Side-chain chemistry of a minibinder against the sulfurtransferase subunit TusB

The binding site on TusB, a subunit of a sulfurtransferase complex, poses a problem of mixed chemistry. Aromatic and aliphatic side chains share a helix with several carboxylates, and strands and loops lie alongside. A binder must cover the nonpolar surface while accommodating the charges around it. The design examined here is a 74-residue minibinder that approaches the site with two helices.

Target sequence: MLHTVNKSVFERNSLQSCLNTIDDSSVILLIEDGVISAAKNTKSSLLADLAAEGRVFALQGDVEARGISSKVADNIKLVDYEGFVDLVVEHGTAVSWV

Starting binder sequence: SNLERRLRRVLKRIIRQAMKLSRATLRLTRRLIQEVANRIRASGKNPSSAEIVQEFMRLMAENGGDPELFAPLQ

The predicted pose of the binder on its target:
């Protein structure tokens, strides 16, 4: 399952709620303001275990638009829009967290 | 699978077209790509590339977008 999260940990509990419901076969894609949670000095420890498993992605355009490209935690993978399509196809049902 | 490969190809064509358009259209397209994929997988059907584009354009119209922006993909 693909979980998309568009709000940061500073705005909503939606990332924490997603983490509480996510199963072992699912991946997370951070989009829009949600990419702020990928920054190294943000509460990135919430994502550390999943990121170490290669299960955390961030949309490159949203990272660049917010000027945080150099701050993305090491194990979080950047994807472009074609990579977004790959995730949608590969991980089955998509769920949006707002 | 053959459906998975076809979805990947068609949805990439759709998103590439959307990248040439407004930011609002791109955001809507990103959302609708997820919905198209969800619906096709849940249907158990194996639509053609043309049918996938038609479903996307129908959803675009239903959600306040302009499906004619994607007519070149037909």
């Amino acid at each position: 399952m693909l979980h998309t999260v568009n709000k940061s940990v500073f705005e909503r509990n939606s990332l924490q709620s997603c983490l509480n419901t996510i199963d072992d076969s699912s991946v997370i894609l951070l989009i829009e303001d949600g990419v702020i949670s990928a920054a190294k000095n943000t509460k990135s420890s919430l994502l550390a275990d999943l990121a170490a498993e290669g299960r955390v992605f961030a949309l490159q355009g949203d990272v660049e638009a917010r000027g945080i490209s150099s701050k993305v935690a090491d194990n979080i993978k950047l994807v472009d829009y074609e990579g977004f399509v790959d995730l949608v196809v590969e991980h089955g049902t998509a769920v949006s967290w707002v | 699978s053959n459906l998975e490969r076809r979805l990947r190809r068609v949805l990439k064509r759709i998103i590439r077209q959307a990248m040439k358009l407004s930011r609002a259209t791109l955001r809507l397209t990103r959302r609708l790509i997820q919905e198209v994929a969800n619906r096709i997988r849940a249907s158990g059907k194996n639509p053609s590339s043309a049918e996938i584009v038609q479903e996307f354009m129908r959803l675009m119209a239903e959600n306040g977008g302009d499906p004619e922006l994607f007519a070149p993909l037909q």

All structures and effects described here are computational predictions, not measurements, and real binding may differ. Each variant is compared with the parent sequence, meaning the best design so far, and its mutations are carried forward only if it is predicted to improve on that parent. Mutations always refer to the binder.

The predicted binding outcome for Arg8Met/Arg30Ser, relative to the starting sequence, is a large loss. In the parent, Arg8 on the first helix forms salt bridges with target Asp86 and Glu90. Arg30 on the second helix pairs with target Glu32, hydrogen-bonds to Tyr81 and lies against Tyr81 and Phe84. The variant cannot be placed reliably on the target. Removing both charges and shortening residue 30 may be too much, but the effects cannot be separated.

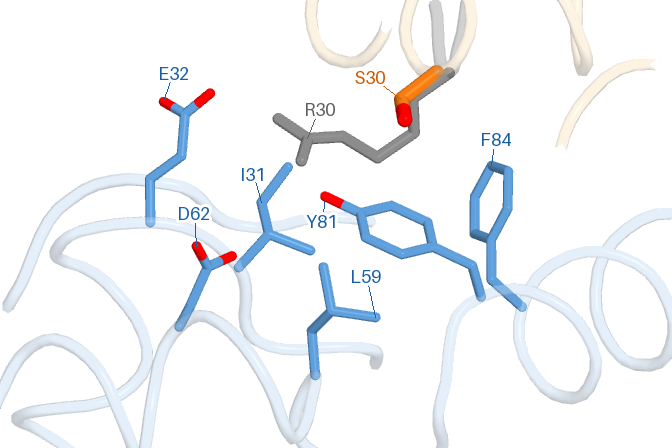
Arg30Ser overlaid on the parent pose, with the old side chain in gray, the new one in orange and target residues, including Glu32, Tyr81 and Phe84, in blue. In every panel, a dashed line is a polar contact in that particular model; the discussion ignores those that don't recur across predictions.

Lys12Pro/Arg41Ile is predicted to be strongly destabilizing for binding. Proline keeps the contact with target Val85 but gives up those with Glu82 and Asp86, and it probably distorts the first helix. On the second helix, Arg41 donates hydrogen bonds to the backbone of target Val88 and Gly92, whereas isoleucine only grazes Val89. Either mutation could account for the loss.

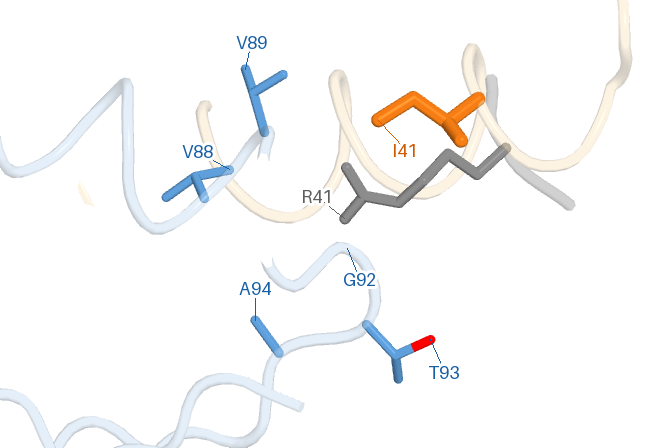
Arg41Ile near target Val88, Val89 and Gly92.

In the Leu7Ile/Arg16Asp variant, predicted recognition of the target is far poorer, and no reliable binding arrangement emerges. Both positions are on the first helix. Leu7 only brushes target Val89, while Arg16 forms a salt bridge with target Glu82. Aspartate would put a negative charge near that carboxylate, a plausible but untested cause of the loss.

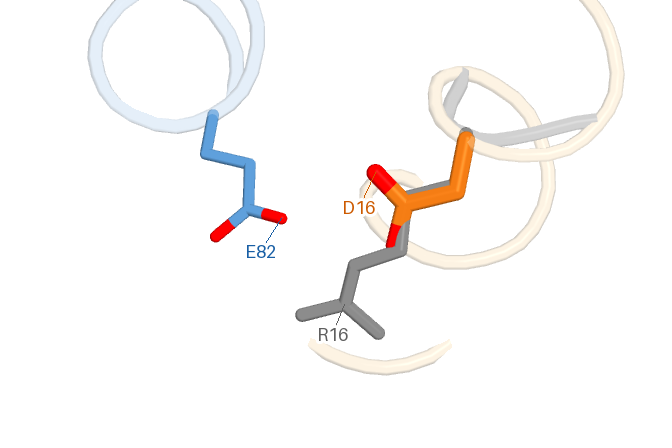
Arg16Asp overlaid on the parent pose, beside target Glu82.

Against the target, Arg30His is expected to make a worse binder. Histidine still rests on target Tyr81 and Phe84, but the salt bridge with Glu32 and the hydrogen bond to Tyr81 disappear. The shorter, largely neutral ring seems to surrender arginine's polar interactions without gaining anything in return.

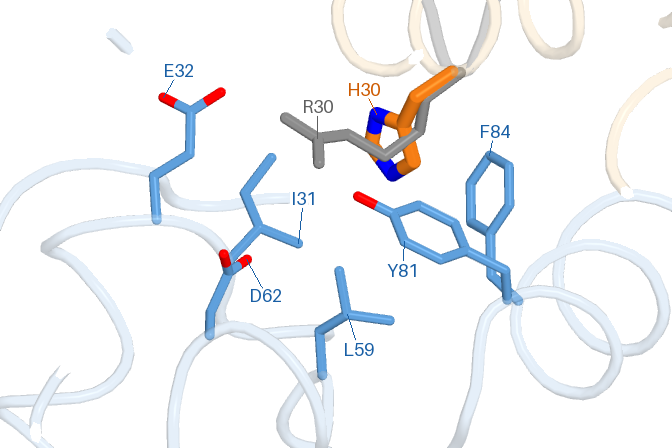
Arg30His among target Glu32, Tyr81 and Phe84.

For Ser22Pro/Arg30Met, the computed outcome is a gain in binding. Methionine also forgoes arginine's polar interactions, but it reaches target Leu59 while still lying against Tyr81 and Phe84. A flexible, nonpolar chain plausibly suits this hydrophobic cluster. Nearby, binder Arg27 gains a salt bridge with target Asp62. Residue 22, in the loop between the helices, has no lasting target contact before or after, though proline might help by stiffening the turn. The credit cannot be divided, and both mutations enter the parent sequence.

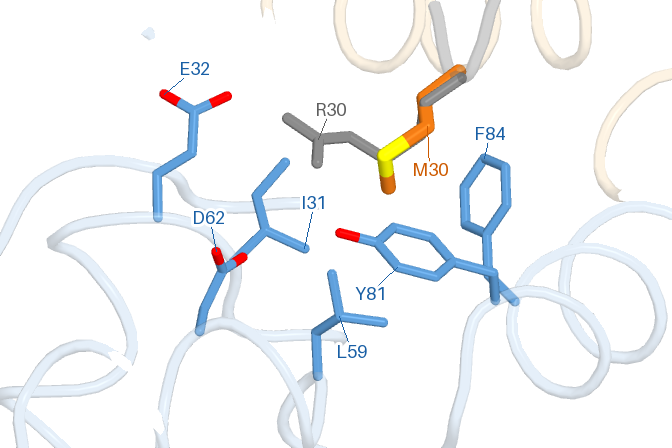
Arg30Met among target Glu32, Leu59, Tyr81 and Phe84.

The predicted verdict on Leu11Tyr/Arg27Tyr is neutral for binding. On the first helix, Tyr11 adds target Val89 to leucine's contact with Val85. On the second, Tyr27 lies against target Glu32 and Asp62 and hydrogen-bonds to the latter, replacing arginine's salt bridges with both. Binder Ile33 also loses touch with target Val88, so gains and losses may cancel.

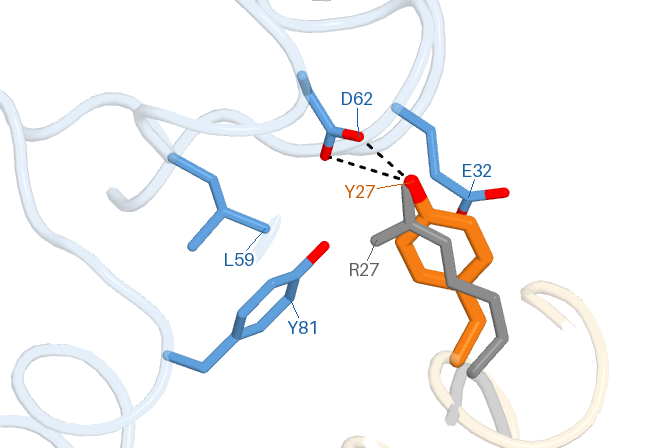
Arg27Tyr beside target Glu32 and Asp62.

With Gln34Met, modelled recognition of the target is better. Glutamine at this second-helix position lies against target Phe84 and Ala94 without a steady hydrogen bond. Methionine keeps those contacts and extends to Thr4 on a target strand. The likely benefit is that a nonpolar chain of similar length fills the space without burying an unsatisfied amide. Met34 joins the parent sequence.

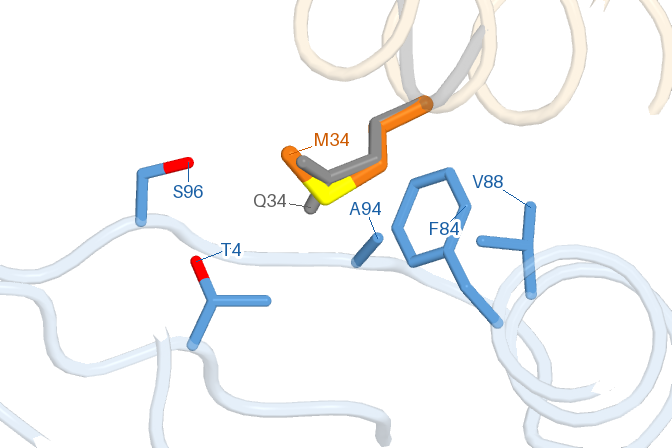
Gln34Met among target Thr4, Phe84 and Ala94.

Lys12Thr makes for an essentially unchanged binder in the prediction. Threonine still touches target Glu82 but loses lysine's contact with Val85 and its salt bridge with Asp86. That ion pair appears dispensable, perhaps because binder Arg8 also serves Asp86. The earlier loss with Lys12Pro/Arg41Ile is therefore more plausibly due to proline itself, or to the change at residue 41.

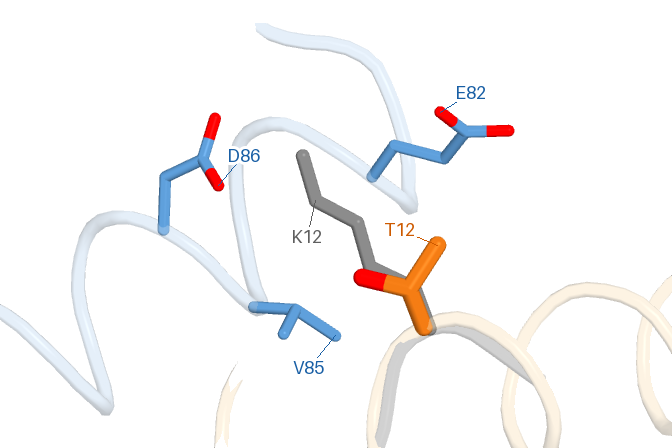
Lys12Thr near target Glu82, Val85 and Asp86.

The expected binding outcome for Arg27Lys, set against the parent sequence, is about even. In the current parent, Arg27 lies against target Glu32 and pairs with Asp62, but it also sits near the positive charge of target Arg66. Lysine keeps only the Glu32 contact, so an attraction and a repulsion may be removed together.

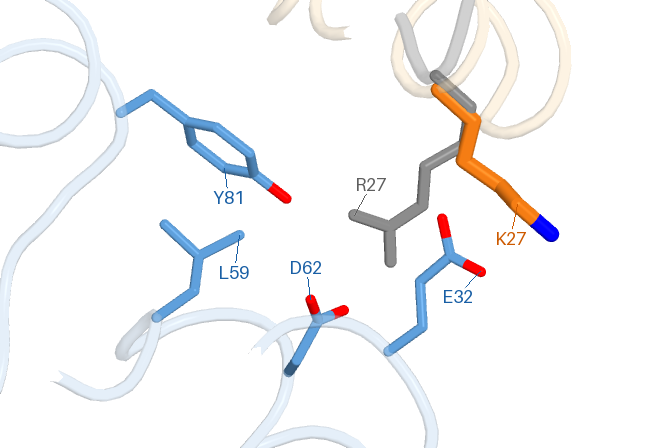
Arg27Lys near target Glu32 and Asp62.

Arg8Ile is computed to be neutral for binding. The salt bridges with target Asp86 and Glu90 vanish, while isoleucine retains the contact with Val89 and binder Leu7 settles against that same valine. Exposed ion pairs often contribute little because water competes for both partners. This tolerance hints that Ser30 was the more damaging part of Arg8Met/Arg30Ser, although the substitution and parent differ.

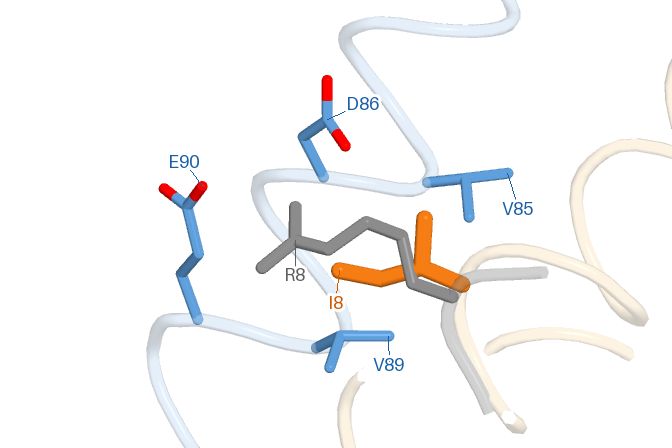
Arg8Ile near target Asp86, Val89 and Glu90.

In the Glu4Ser variant, predicted recognition remains intact. Glu4, near the start of the first helix, rests on target Val89, which the smaller serine only skims. Binder Arg8 also packs less closely against target Glu90. These peripheral contacts seem to contribute little.

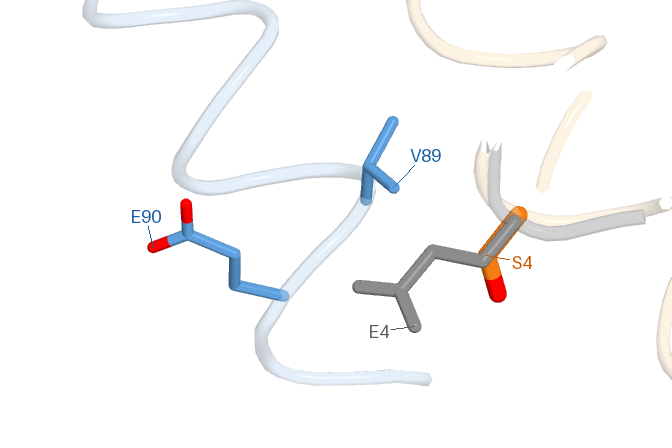
Glu4Ser near target Val89 and Glu90.

Met30Trp is expected to make a far worse binder. The indole keeps methionine's contacts with target Leu59, Tyr81 and Phe84 and also reaches Leu29 and Ile31. However, binder Arg27 loses its hold on target Glu32 and Asp62. The rigid ring may be too bulky to fit without displacing the second helix, so broader contact need not mean a better fit.

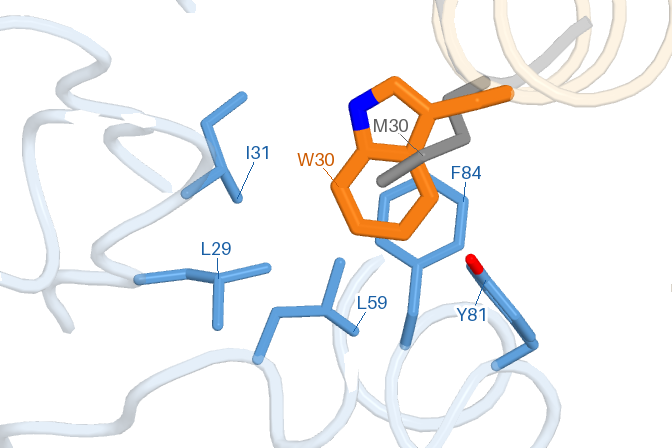
Met30Trp among target Leu29, Ile31, Leu59, Tyr81 and Phe84.

With the parent sequence as the reference, Leu26Met brings neither gain nor loss in predicted binding. Both side chains rest on target Tyr81 from the early part of the second helix, and either appears able to cover the ring. Binder Arg27 loses its salt bridge with target Asp62 at no evident cost.

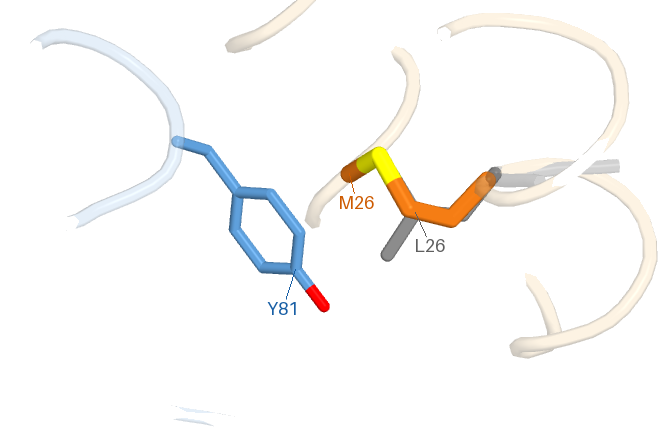
Leu26Met against target Tyr81.

The modelled verdict on Arg8Lys/Ile15Met is neutral for binding. Lysine keeps the salt bridge with target Glu90 but not the one with Asp86. Met15, on the first helix, adds target Phe84 to isoleucine's contacts with Tyr81 and Val85, and binder Met34 now touches target Val88. The extra packing brings no net benefit, possibly because this surface is already well covered.

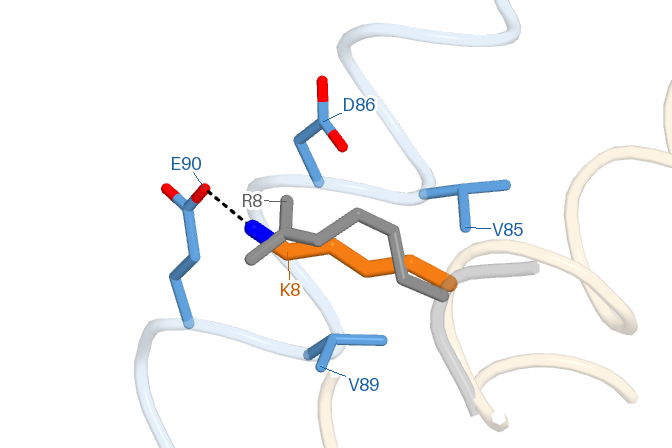
Arg8Lys near target Asp86, Val89 and Glu90.

In the Arg16Tyr/Asn38His variant, recognition of the target is predicted to be poorer. Tyr16 abandons the salt bridge with target Glu82 and finds no steady partner. On the second helix, Asn38 lies against target Thr93 and hydrogen-bonds to the backbone of Ala94, whereas histidine only brushes Gly92 and Thr93. Binder Arg41 also trades its backbone bonds to target Val88 and Gly92 for one to Val89. Both the lost ion pair and the disturbed hydrogen bonding may contribute.

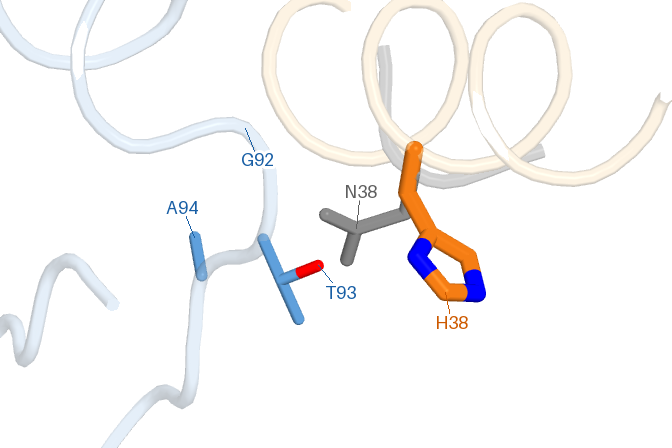
Asn38His beside target Gly92, Thr93 and Ala94.

Against the target, Arg23Val should leave the binder much as it is, according to the prediction. Arg23, at the beginning of the second helix, makes only glancing contact with target Tyr81, and valine makes no lasting contact. There seems to be little here to lose.

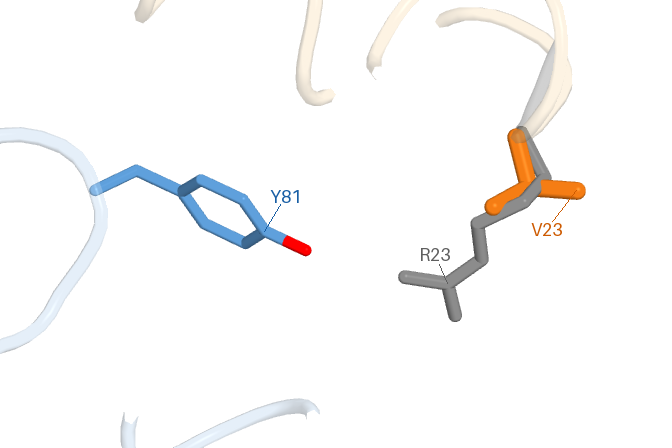
Arg23Val near target Tyr81.

The computed binding outcome for Met19Glu is no appreciable change. Both residues lie against target Tyr81 from late in the first helix. Glutamate may offer its methylene groups to the ring while leaving its charge in water, which would explain the tolerance.

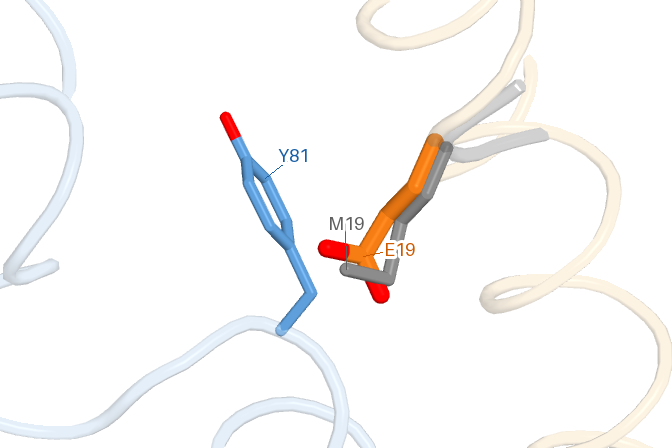
Met19Glu against target Tyr81.

Arg16Leu/Met30Leu is predicted to be destabilizing for binding. Leu16 still touches target Glu82 but cannot form a salt bridge. Leu30 keeps target Tyr81 and Phe84 but, being shorter and branched, falls short of Leu59. Either change could matter. Every variant replacing Arg16 fares worse, but each also carries another mutation.

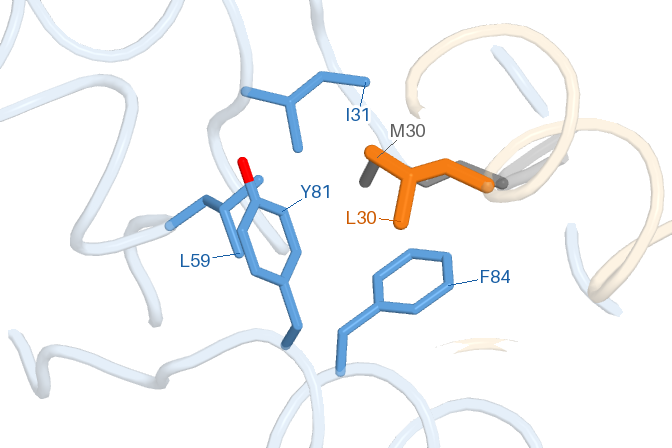
Met30Leu among target Leu59, Tyr81 and Phe84.

With Leu7Ile alone, modelled recognition is preserved. Isoleucine, like leucine, only brushes target Val89. This points to Arg16Asp as the likely cause of the large loss with Leu7Ile/Arg16Asp, although that variant has an earlier parent.

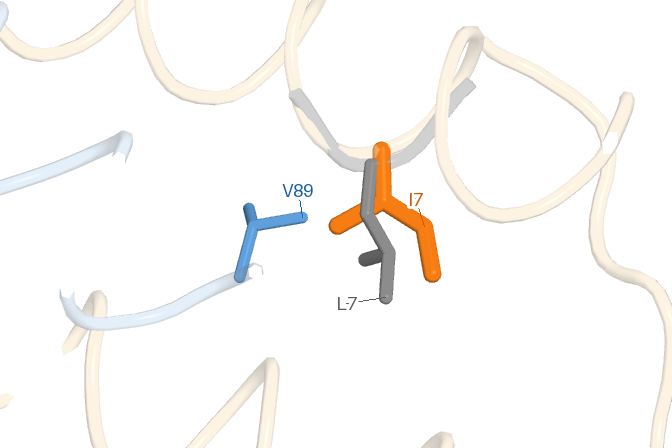
Leu7Ile near target Val89.

The best design overall carries Ser22Pro/Arg30Met/Gln34Met. It is predicted to bind far better than the starting design, with a confidently modelled interface.

Final binder sequence: SNLERRLRRVLKRIIRQAMKLPRATLRLTMRLIMEVANRIRASGKNPSSAEIVQEFMRLMAENGGDPELFAPLQ

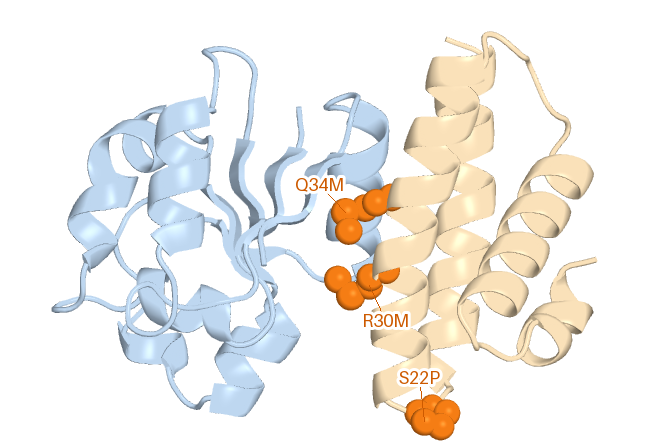
The final complex, with the target in pale blue, the binder in pale orange and the side chains that differ from the start as orange spheres.

For TusB, the predictions favor well-fitted nonpolar side chains over the cluster formed by target Leu59, Tyr81, Phe84 and Ala94. Methionine at binder position 34 has the most direct support. Methionine is also favored at position 30, where it reaches Leu59, while tryptophan appears too large and variants with shorter side chains fare worse. Binder Leu11, Ile15, Leu26 and Ile33 complete the cover over target Tyr81, Phe84, Val85 and Val88, and enlarging the first three brings no predicted gain in the variants tested.

Among polar contacts, the predictions favor keeping binder Arg16 opposite target Glu82, and Asn38 and Arg41 as hydrogen-bond partners for the target backbone, though this evidence comes from paired mutations. Binder positions 4, 7, 8, 12, 19, 23 and 27 accept at least some substitutions, and the salt bridges from 8, 12 and 27 appear individually dispensable. The changes to avoid are a bulky ring at position 30 and, less certainly, an acidic residue facing Glu82, proline within the first helix, and side chains at 38 and 41 that give up the hydrogen bonds to the target backbone.